The target is a MoaD/ThiS family protein from a Euryarchaeota archaeon: MIHLTLLLYGPLQDQFGKKQMTMEIPENTTVLSLLAHLNLDPNLVKVAVNGQIVAKTLILVEESEIALLPPVSGG

The starting design is a 77-residue minibinder: MSQARKRRRVDIMLRKLEEYKNSPAALQEIEDLLFEWYDEEDDDDPDMIELVLILLKFRTGRISIDEAMRRLKEVAQ

Structure prediction before any mutation:
Amino acid sequence: MIHLTLLLYGPLQDQFGKKQMTMEIPENTTVLSLLAHLNLDPNLVKVAVNGQIVAKTLILVEESEIALLPPVSGG
Amino acid sequence: MSQARKRRRVDIMLRKLEEYKNSPAALQEIEDLLFEWYDEEDDDDPDMIELVLILLKFRTGRISIDEAMRRLKEVAQ
Repeated sequence: MIHLTLLLYGPLQDQFGKKQMTMEIPENTTVLSLLAHLNLDPNLVKVAVNGQIVAKTLILVEESEIALLPPVSGG
Repeated sequence: MSQARKRRRVDIMLRKLEEYKNSPAALQEIEDLLFEWYDEEDDDDPDMIELVLILLKFRTGRISIDEAMRRLKEVAQ
């Protein structure tokens, strides 16, 4: 299991009720699978792992801080 | 975002990173501002995202404080 810290930007704060959360995932989980577990549309969120924007196919292999960066609905 | 707003946000981050050398709370203050500032932009603002990425790289040890400051100054140009 890998421990992740998720940083929740924009409307995700309202959706999850917090700015940040921790979770555990199996080794070899893709970013795409993480988003599916959170019920997030992968086409509507950019993902940064330790400050690097990554493809949704990236396999998460270490404990990481992950920023979830959706568009801000207002425009 | 406007150039004025971008310059102002960068200046705040640079000042707080200097304060961080003697006050660990300054880093959390930057994080809280980034959460608020992200909500204030209407679109996927690439400069706003870059500010977030720079801080996260610094906080996770991927870049030094000097490199973080250098990158922030580049955003403001």

The site spans target strands carrying Leu7, Tyr9, Lys46, Glu65 and Leu69, nearby loops, and the tail from Pro70 onward. The binder meets it with its second and third helices and adjoining loops. Every structure and verdict here reflects how a prediction model sees the interface, and none comes from an experiment. Each step alters the current lead, initially the starting design, and all substitutions are in the binder.

## Step 1: Tyr38 to Trp

Tyr38, in helix 2, rests against target Tyr9, Gly10, Leu69 and Val72 and hydrogen bonds to the Pro70 backbone. With Trp, the modelled interaction gets much weaker, and the binder cannot be placed reliably. The larger ring lacks the hydroxyl and probably fits poorly.

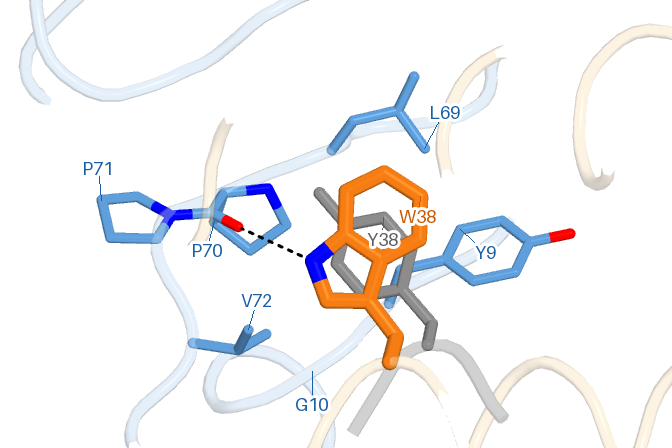
Tyr38 to Trp, with the old side chain gray, the new one orange, and target residues including Tyr9 and Pro70 blue. Each close-up shows one of several predicted models, with close polar atoms joined by dashes; a bond that most other predictions lack is treated as absent in the text.

## Step 2: Asp43 to Gly

Asp43, in the loop between helices 2 and 3, only grazes target Val72. Gly is superior by the score and is carried forward. It brushes target Pro71, Val72 and Ser73, and binder Arg59 settles against target Glu65. Binder Asp39 loses its hydrogen bond to target Gly10, and binder Leu56 leaves target Asn50 and Glu65. These contacts don't explain the gain, though glycine may let the loop bend more comfortably.

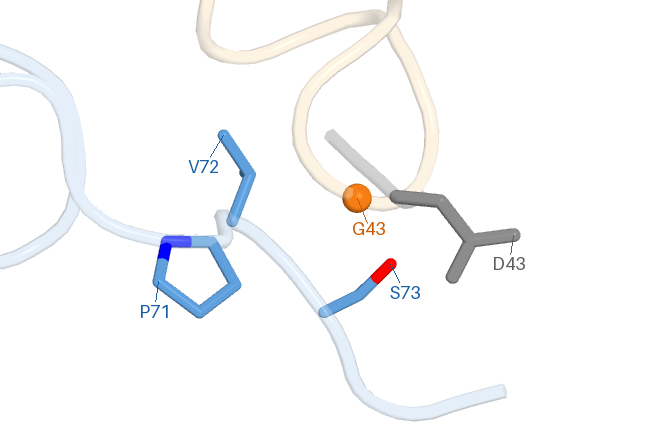
Asp43 to Gly beside target Pro71, Val72 and Ser73.

## Step 3: Leu53 to Phe

Leu53, in helix 3, lies against target Gly51 and Ile53. Phe is predicted to destabilize the complex severely. No dependable binding arrangement emerges, perhaps because the ring needs more room than this surface allows.

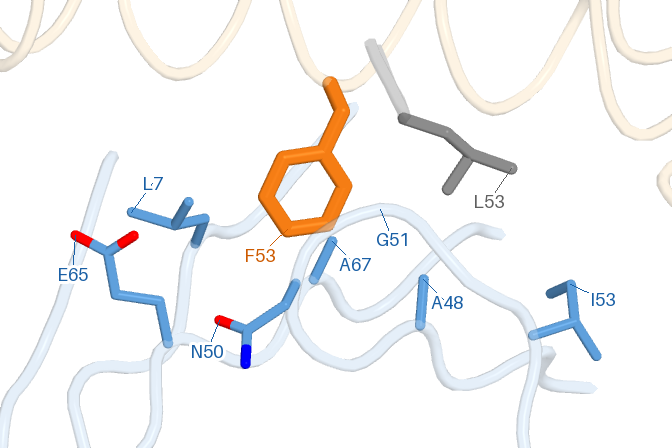
Leu53 to Phe near target Gly51 and Ile53.

## Step 4: Ile49 to Tyr and Thr60 to Tyr

In helix 3, Ile49 skims target Lys46 and Leu69, while Thr60 contacts target Asn50 and Glu65. The double substitution is far inferior by the score, and its placement is uncertain. Either tyrosine could be crowding the interface.

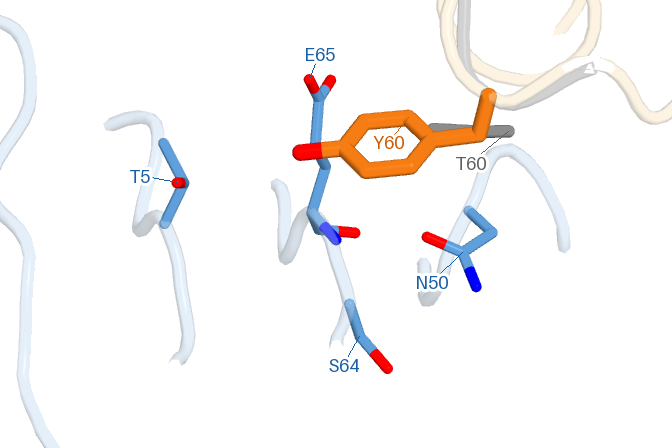
Thr60 to Tyr, overlaid on the earlier design's pose, near target Asn50 and Glu65.

## Step 5: Lys57 to Ser

Lys57, in helix 3, touches target Gly51 and hydrogen bonds to its backbone. Ser scores about the same, so Lys stays. The hydrogen bond survives, although binder Leu56 loses contact with target Gly51. The long charged side chain appears dispensable.

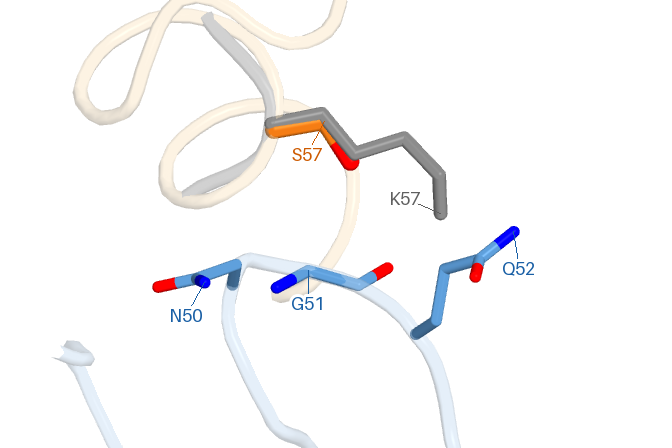
Lys57 to Ser beside target Asn50, Gly51 and Gln52.

## Step 6: Arg9 to Tyr and Arg59 to Lys

Arg9, in helix 1, has no lasting target contact, while Arg59, in helix 3, leans on target Glu65 and forms a salt bridge with it. The modelled interaction is essentially unchanged, and the pair is not kept. Tyr9 of the binder also finds no steady partner, and Lys59 preserves both contacts, suggesting that either positive residue serves. Binder Glu31 now sits near the similarly charged target Glu65.

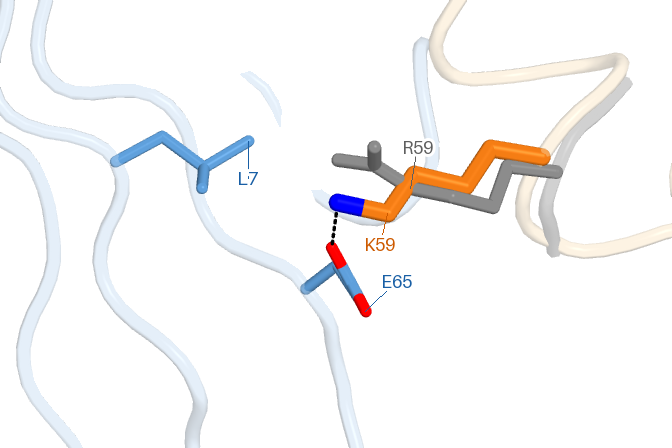
Arg59 to Lys with target Leu7 and Glu65.

## Step 7: Arg62 to Thr

Arg62, in the loop after helix 3, lies against target Asn50 and makes a salt bridge with target Glu62. Thr is predicted to destabilize the complex. It hardly reaches Asn50, and binder Arg59 loses its packing against target Glu65. The missing charge pair is the likely cost.

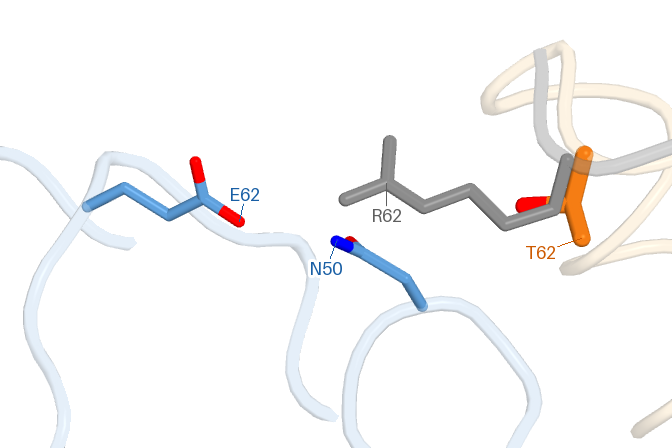
Arg62 to Thr with target Asn50 and Glu62.

## Step 8: Asp39 to Tyr

In the current lead, Asp39 of helix 2 makes only glancing contact with target Gly10, Gln13 and Val72. Tyr is far inferior by the score and leaves the binding mode unresolved. Light contact apparently does not guarantee space for a ring.

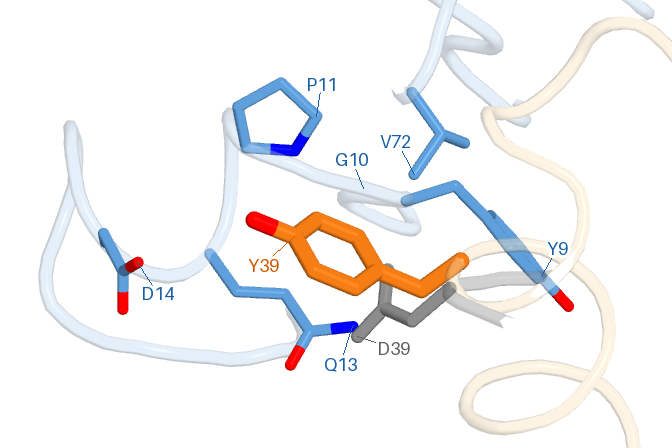
Asp39 to Tyr, overlaid on the earlier design's pose, near target Gly10, Gln13 and Val72.

## Step 9: Arg62 to Tyr

This substitution again replaces the arginine that engages target Asn50 and Glu62. The modelled interaction gets much weaker. Tyr keeps the Asn50 contact, but the salt bridge goes, as does the packing of binder Arg59 against target Glu65. Both replacements point to a need for charge, though the contacts don't explain why Tyr fares worse than Thr.

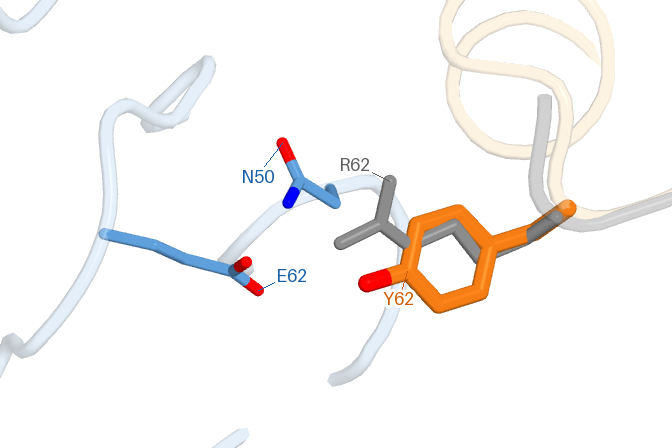
Arg62 to Tyr with target Asn50 and Glu62.

## Step 10: Tyr38 to Leu and Val52 to Phe

Tyr38 reaches from target Tyr9 to the tail, and Val52, in helix 3, also touches that Tyr9. Together the substitutions are predicted to destabilize the complex greatly, with no trustworthy placement. Losing the hydrogen bond to target Pro70, adding bulk at 52, or both could be responsible.

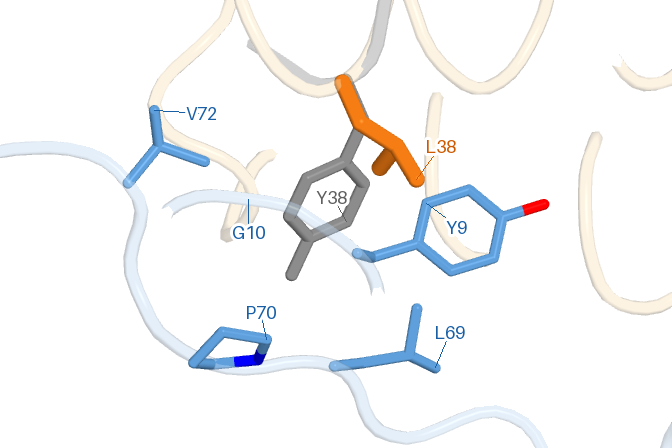
Tyr38 to Leu, overlaid on the earlier design's pose, near target Tyr9, Leu69 and Pro70.

## Step 11: Asp42 to Pro

Loop residue Asp42 just brushes target Ser73. With Pro, the modelled interaction gets stronger, and this becomes the current lead. Pro42 rests on target Gly74, binder Gly43 gains a backbone-to-backbone hydrogen bond with target Val72, and binder Asp39 regains its bond to target Gly10. Proline restricts the backbone and may hold the loop in a shape that suits the tail.

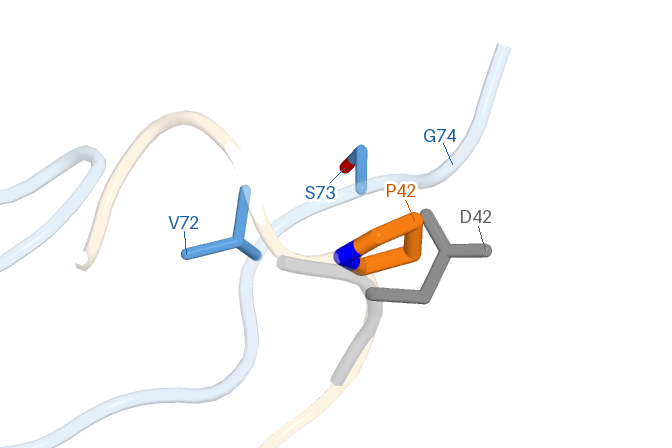
Asp42 to Pro beside target Val72, Ser73 and Gly74.

## Step 12: Asp44 to Phe and Arg59 to Lys

Loop residue Asp44 forms a salt bridge with target Lys46, as Arg59 does with target Glu65. The pair is superior by the score, and both are carried forward. Phe44 trades its salt bridge for packing against target Lys46, Pro70 and Pro71, while Lys59 keeps the arginine's contacts. Binder Ile49 and Leu56 pick up target Lys46 and Asn50 respectively, and binder Glu31 again approaches target Glu65. A ring covering nonpolar surface is a plausible explanation, but neither substitution is tested alone.

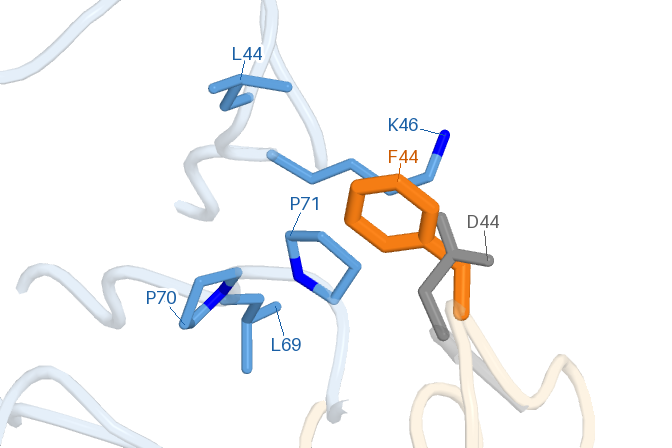
Asp44 to Phe near target Lys46, Pro70 and Pro71.

## Step 13: Val52 to Met

Val52 sits against target Tyr9. Met is predicted to destabilize the complex sharply. It keeps that contact and reaches target Leu69, but binder Ile49 loses target Lys46. The longer side chain may push helix 3 out of position.

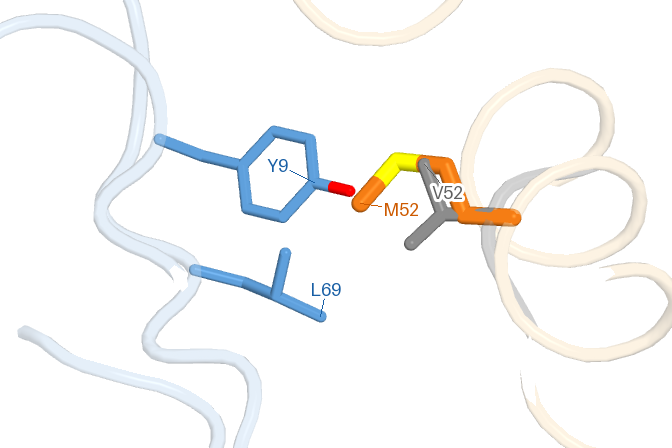
Val52 to Met with target Tyr9 and Leu69.

## Step 14: Val52 to Ile

The same valine beside target Tyr9 now grows by one carbon. The score is about level, so Val stays. Ile holds the contact, and binder Phe35 adds one with target Leu8. Its compact, valine-like branching probably fits better than Met.

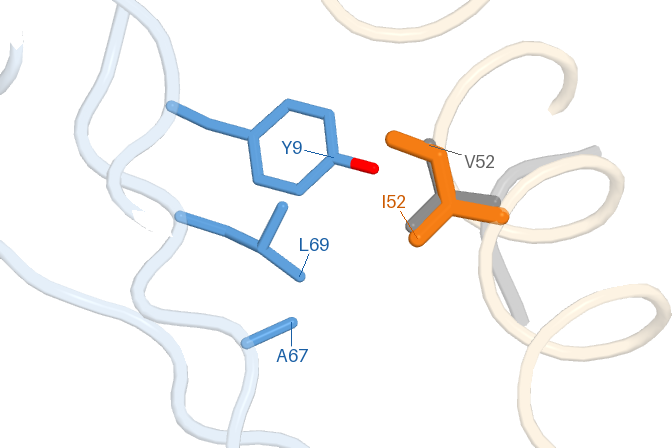
Val52 to Ile with target Tyr9, Ala67 and Leu69.

## Step 15: Gly43 to Met

Gly43 hydrogen bonds to target Val72, backbone to backbone. Met is inferior by the score. The bond persists, so contacts don't account for the drop. Since Gly also outranks Asp, the loop may prefer having no side chain here.

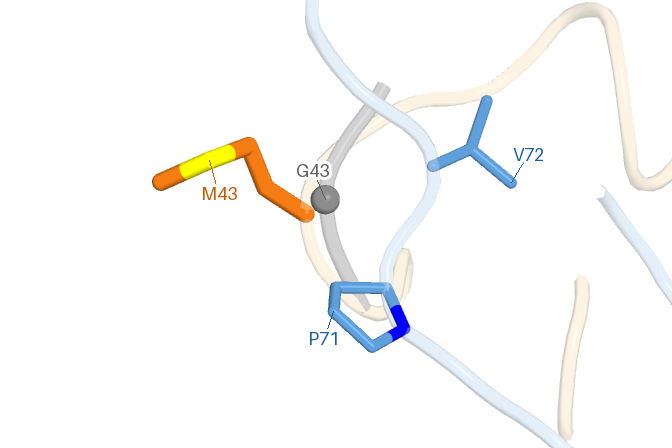
Gly43 to Met beside target Pro71 and Val72.

## Step 16: Leu53 to Ala

Leu53 covers target Gly51 and Ile53. Ala leaves predicted stability about where it was and is not kept. It scarcely meets Gly51, and binder Pro42 loses target Gly74. However, binder Tyr38 gains packing with target Pro70, and binder Phe44 with target Leu44 and Val45. These shifts may offset one another.

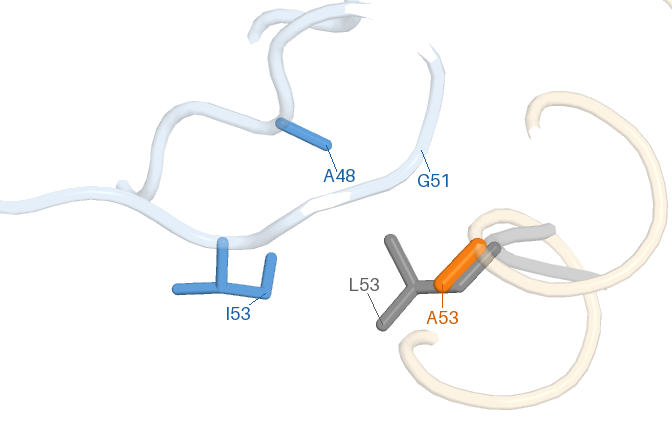
Leu53 to Ala near target Ala48, Gly51 and Ile53.

## Step 17: Phe35 to Met

Phe35, in helix 2, contacts target Leu7, Tyr9 and Lys19. The modelled interaction holds steady with Met, and Phe stays. Met reaches the same residues, suggesting that hydrophobic coverage matters more here than aromaticity.

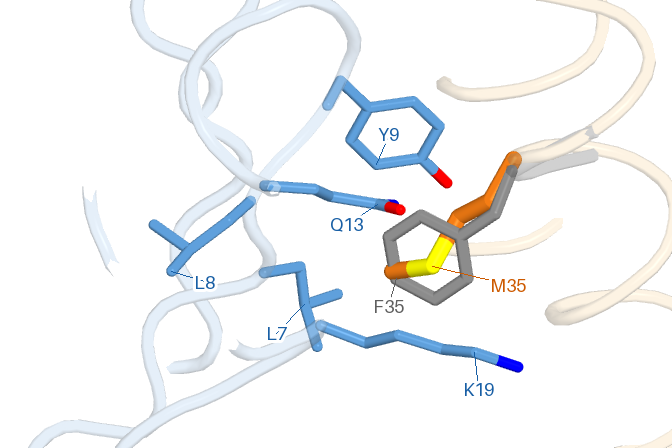
Phe35 to Met near target Leu7, Tyr9 and Lys19.

## Step 18: Asp11 to Ala and Ser23 to Asn

Neither Asp11, in helix 1, nor Ser23, in a loop, consistently touches the target. The variant is comparable by the score, and the current lead stands. The new residues make no steady contact either, which probably explains the indifference.

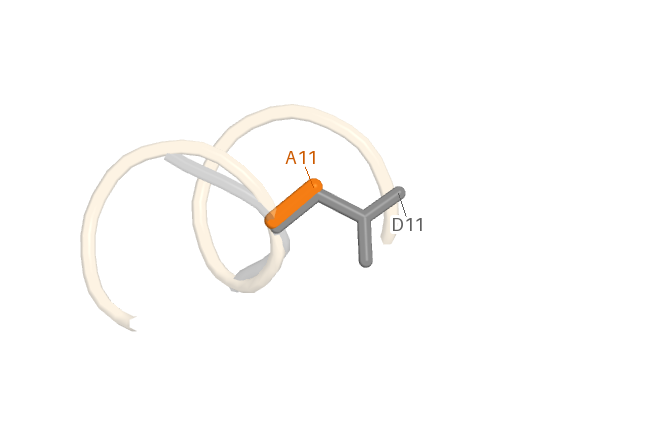
Asp11 to Ala, with no target residue close enough to draw.

## Step 19: Phe44 to Tyr

Phe44 lies over target Lys46, Pro70 and Pro71. Tyr is predicted to be roughly neutral and is not adopted. It keeps those contacts and adds a hydrogen bond to the target Leu44 backbone, which may only repay the cost of taking the hydroxyl out of water.

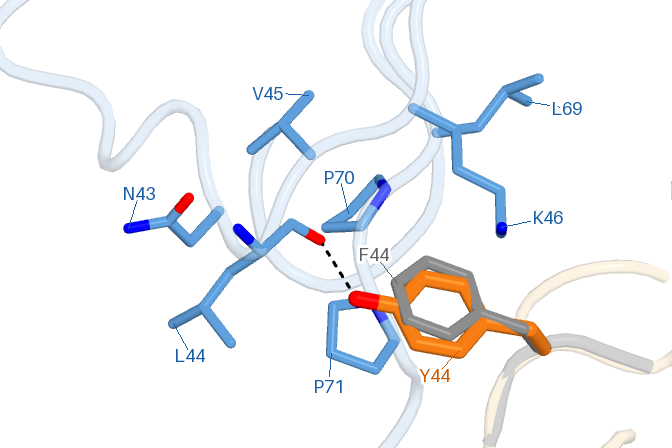
Phe44 to Tyr near target Leu44, Lys46, Pro70 and Pro71.

## The resulting design

The best design in the series carries Asp42 to Pro, Asp43 to Gly, Asp44 to Phe and Arg59 to Lys. It is far superior to the start by the score, and its interface is confidently predicted.

Its sequence is: MSQARKRRRVDIMLRKLEEYKNSPAALQEIEDLLFEWYDEEPGFDPDMIELVLILLKFKTGRISIDEAMRRLKEVAQ

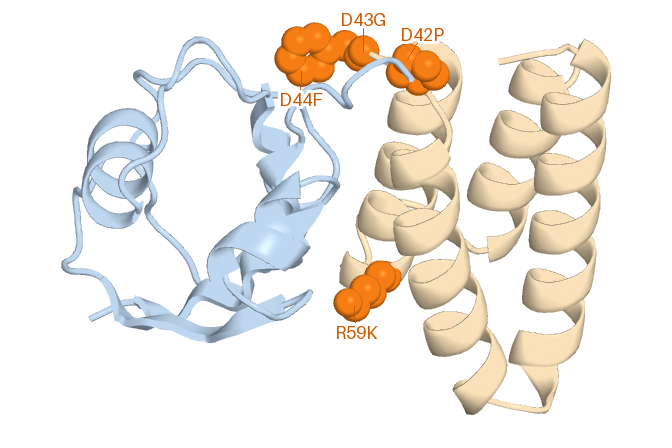
The final complex, with the target pale blue, the binder pale orange, and side chains that differ from the start as orange spheres.

## What this target wants

In binder helix 2, the predictions favor Tyr38 between target Tyr9 and the tail, a hydrophobic Phe or Met at 35, and Asp over Tyr at 39. Facing the target's tail, they favor a binder loop of Pro42, Gly43 and either Phe or Tyr at 44.

Along helix 3 and beyond, they favor compact Val or Ile at 52, Leu or Ala at 53, Lys or Arg at 59 for target Glu65, and Arg62 for target Glu62. They argue against removing the charge at binder position 62, replacing Gly43 with Asp or Met, and adding bulk in the middle of the interface, such as Trp at 38, Met at 52 or Phe at 53.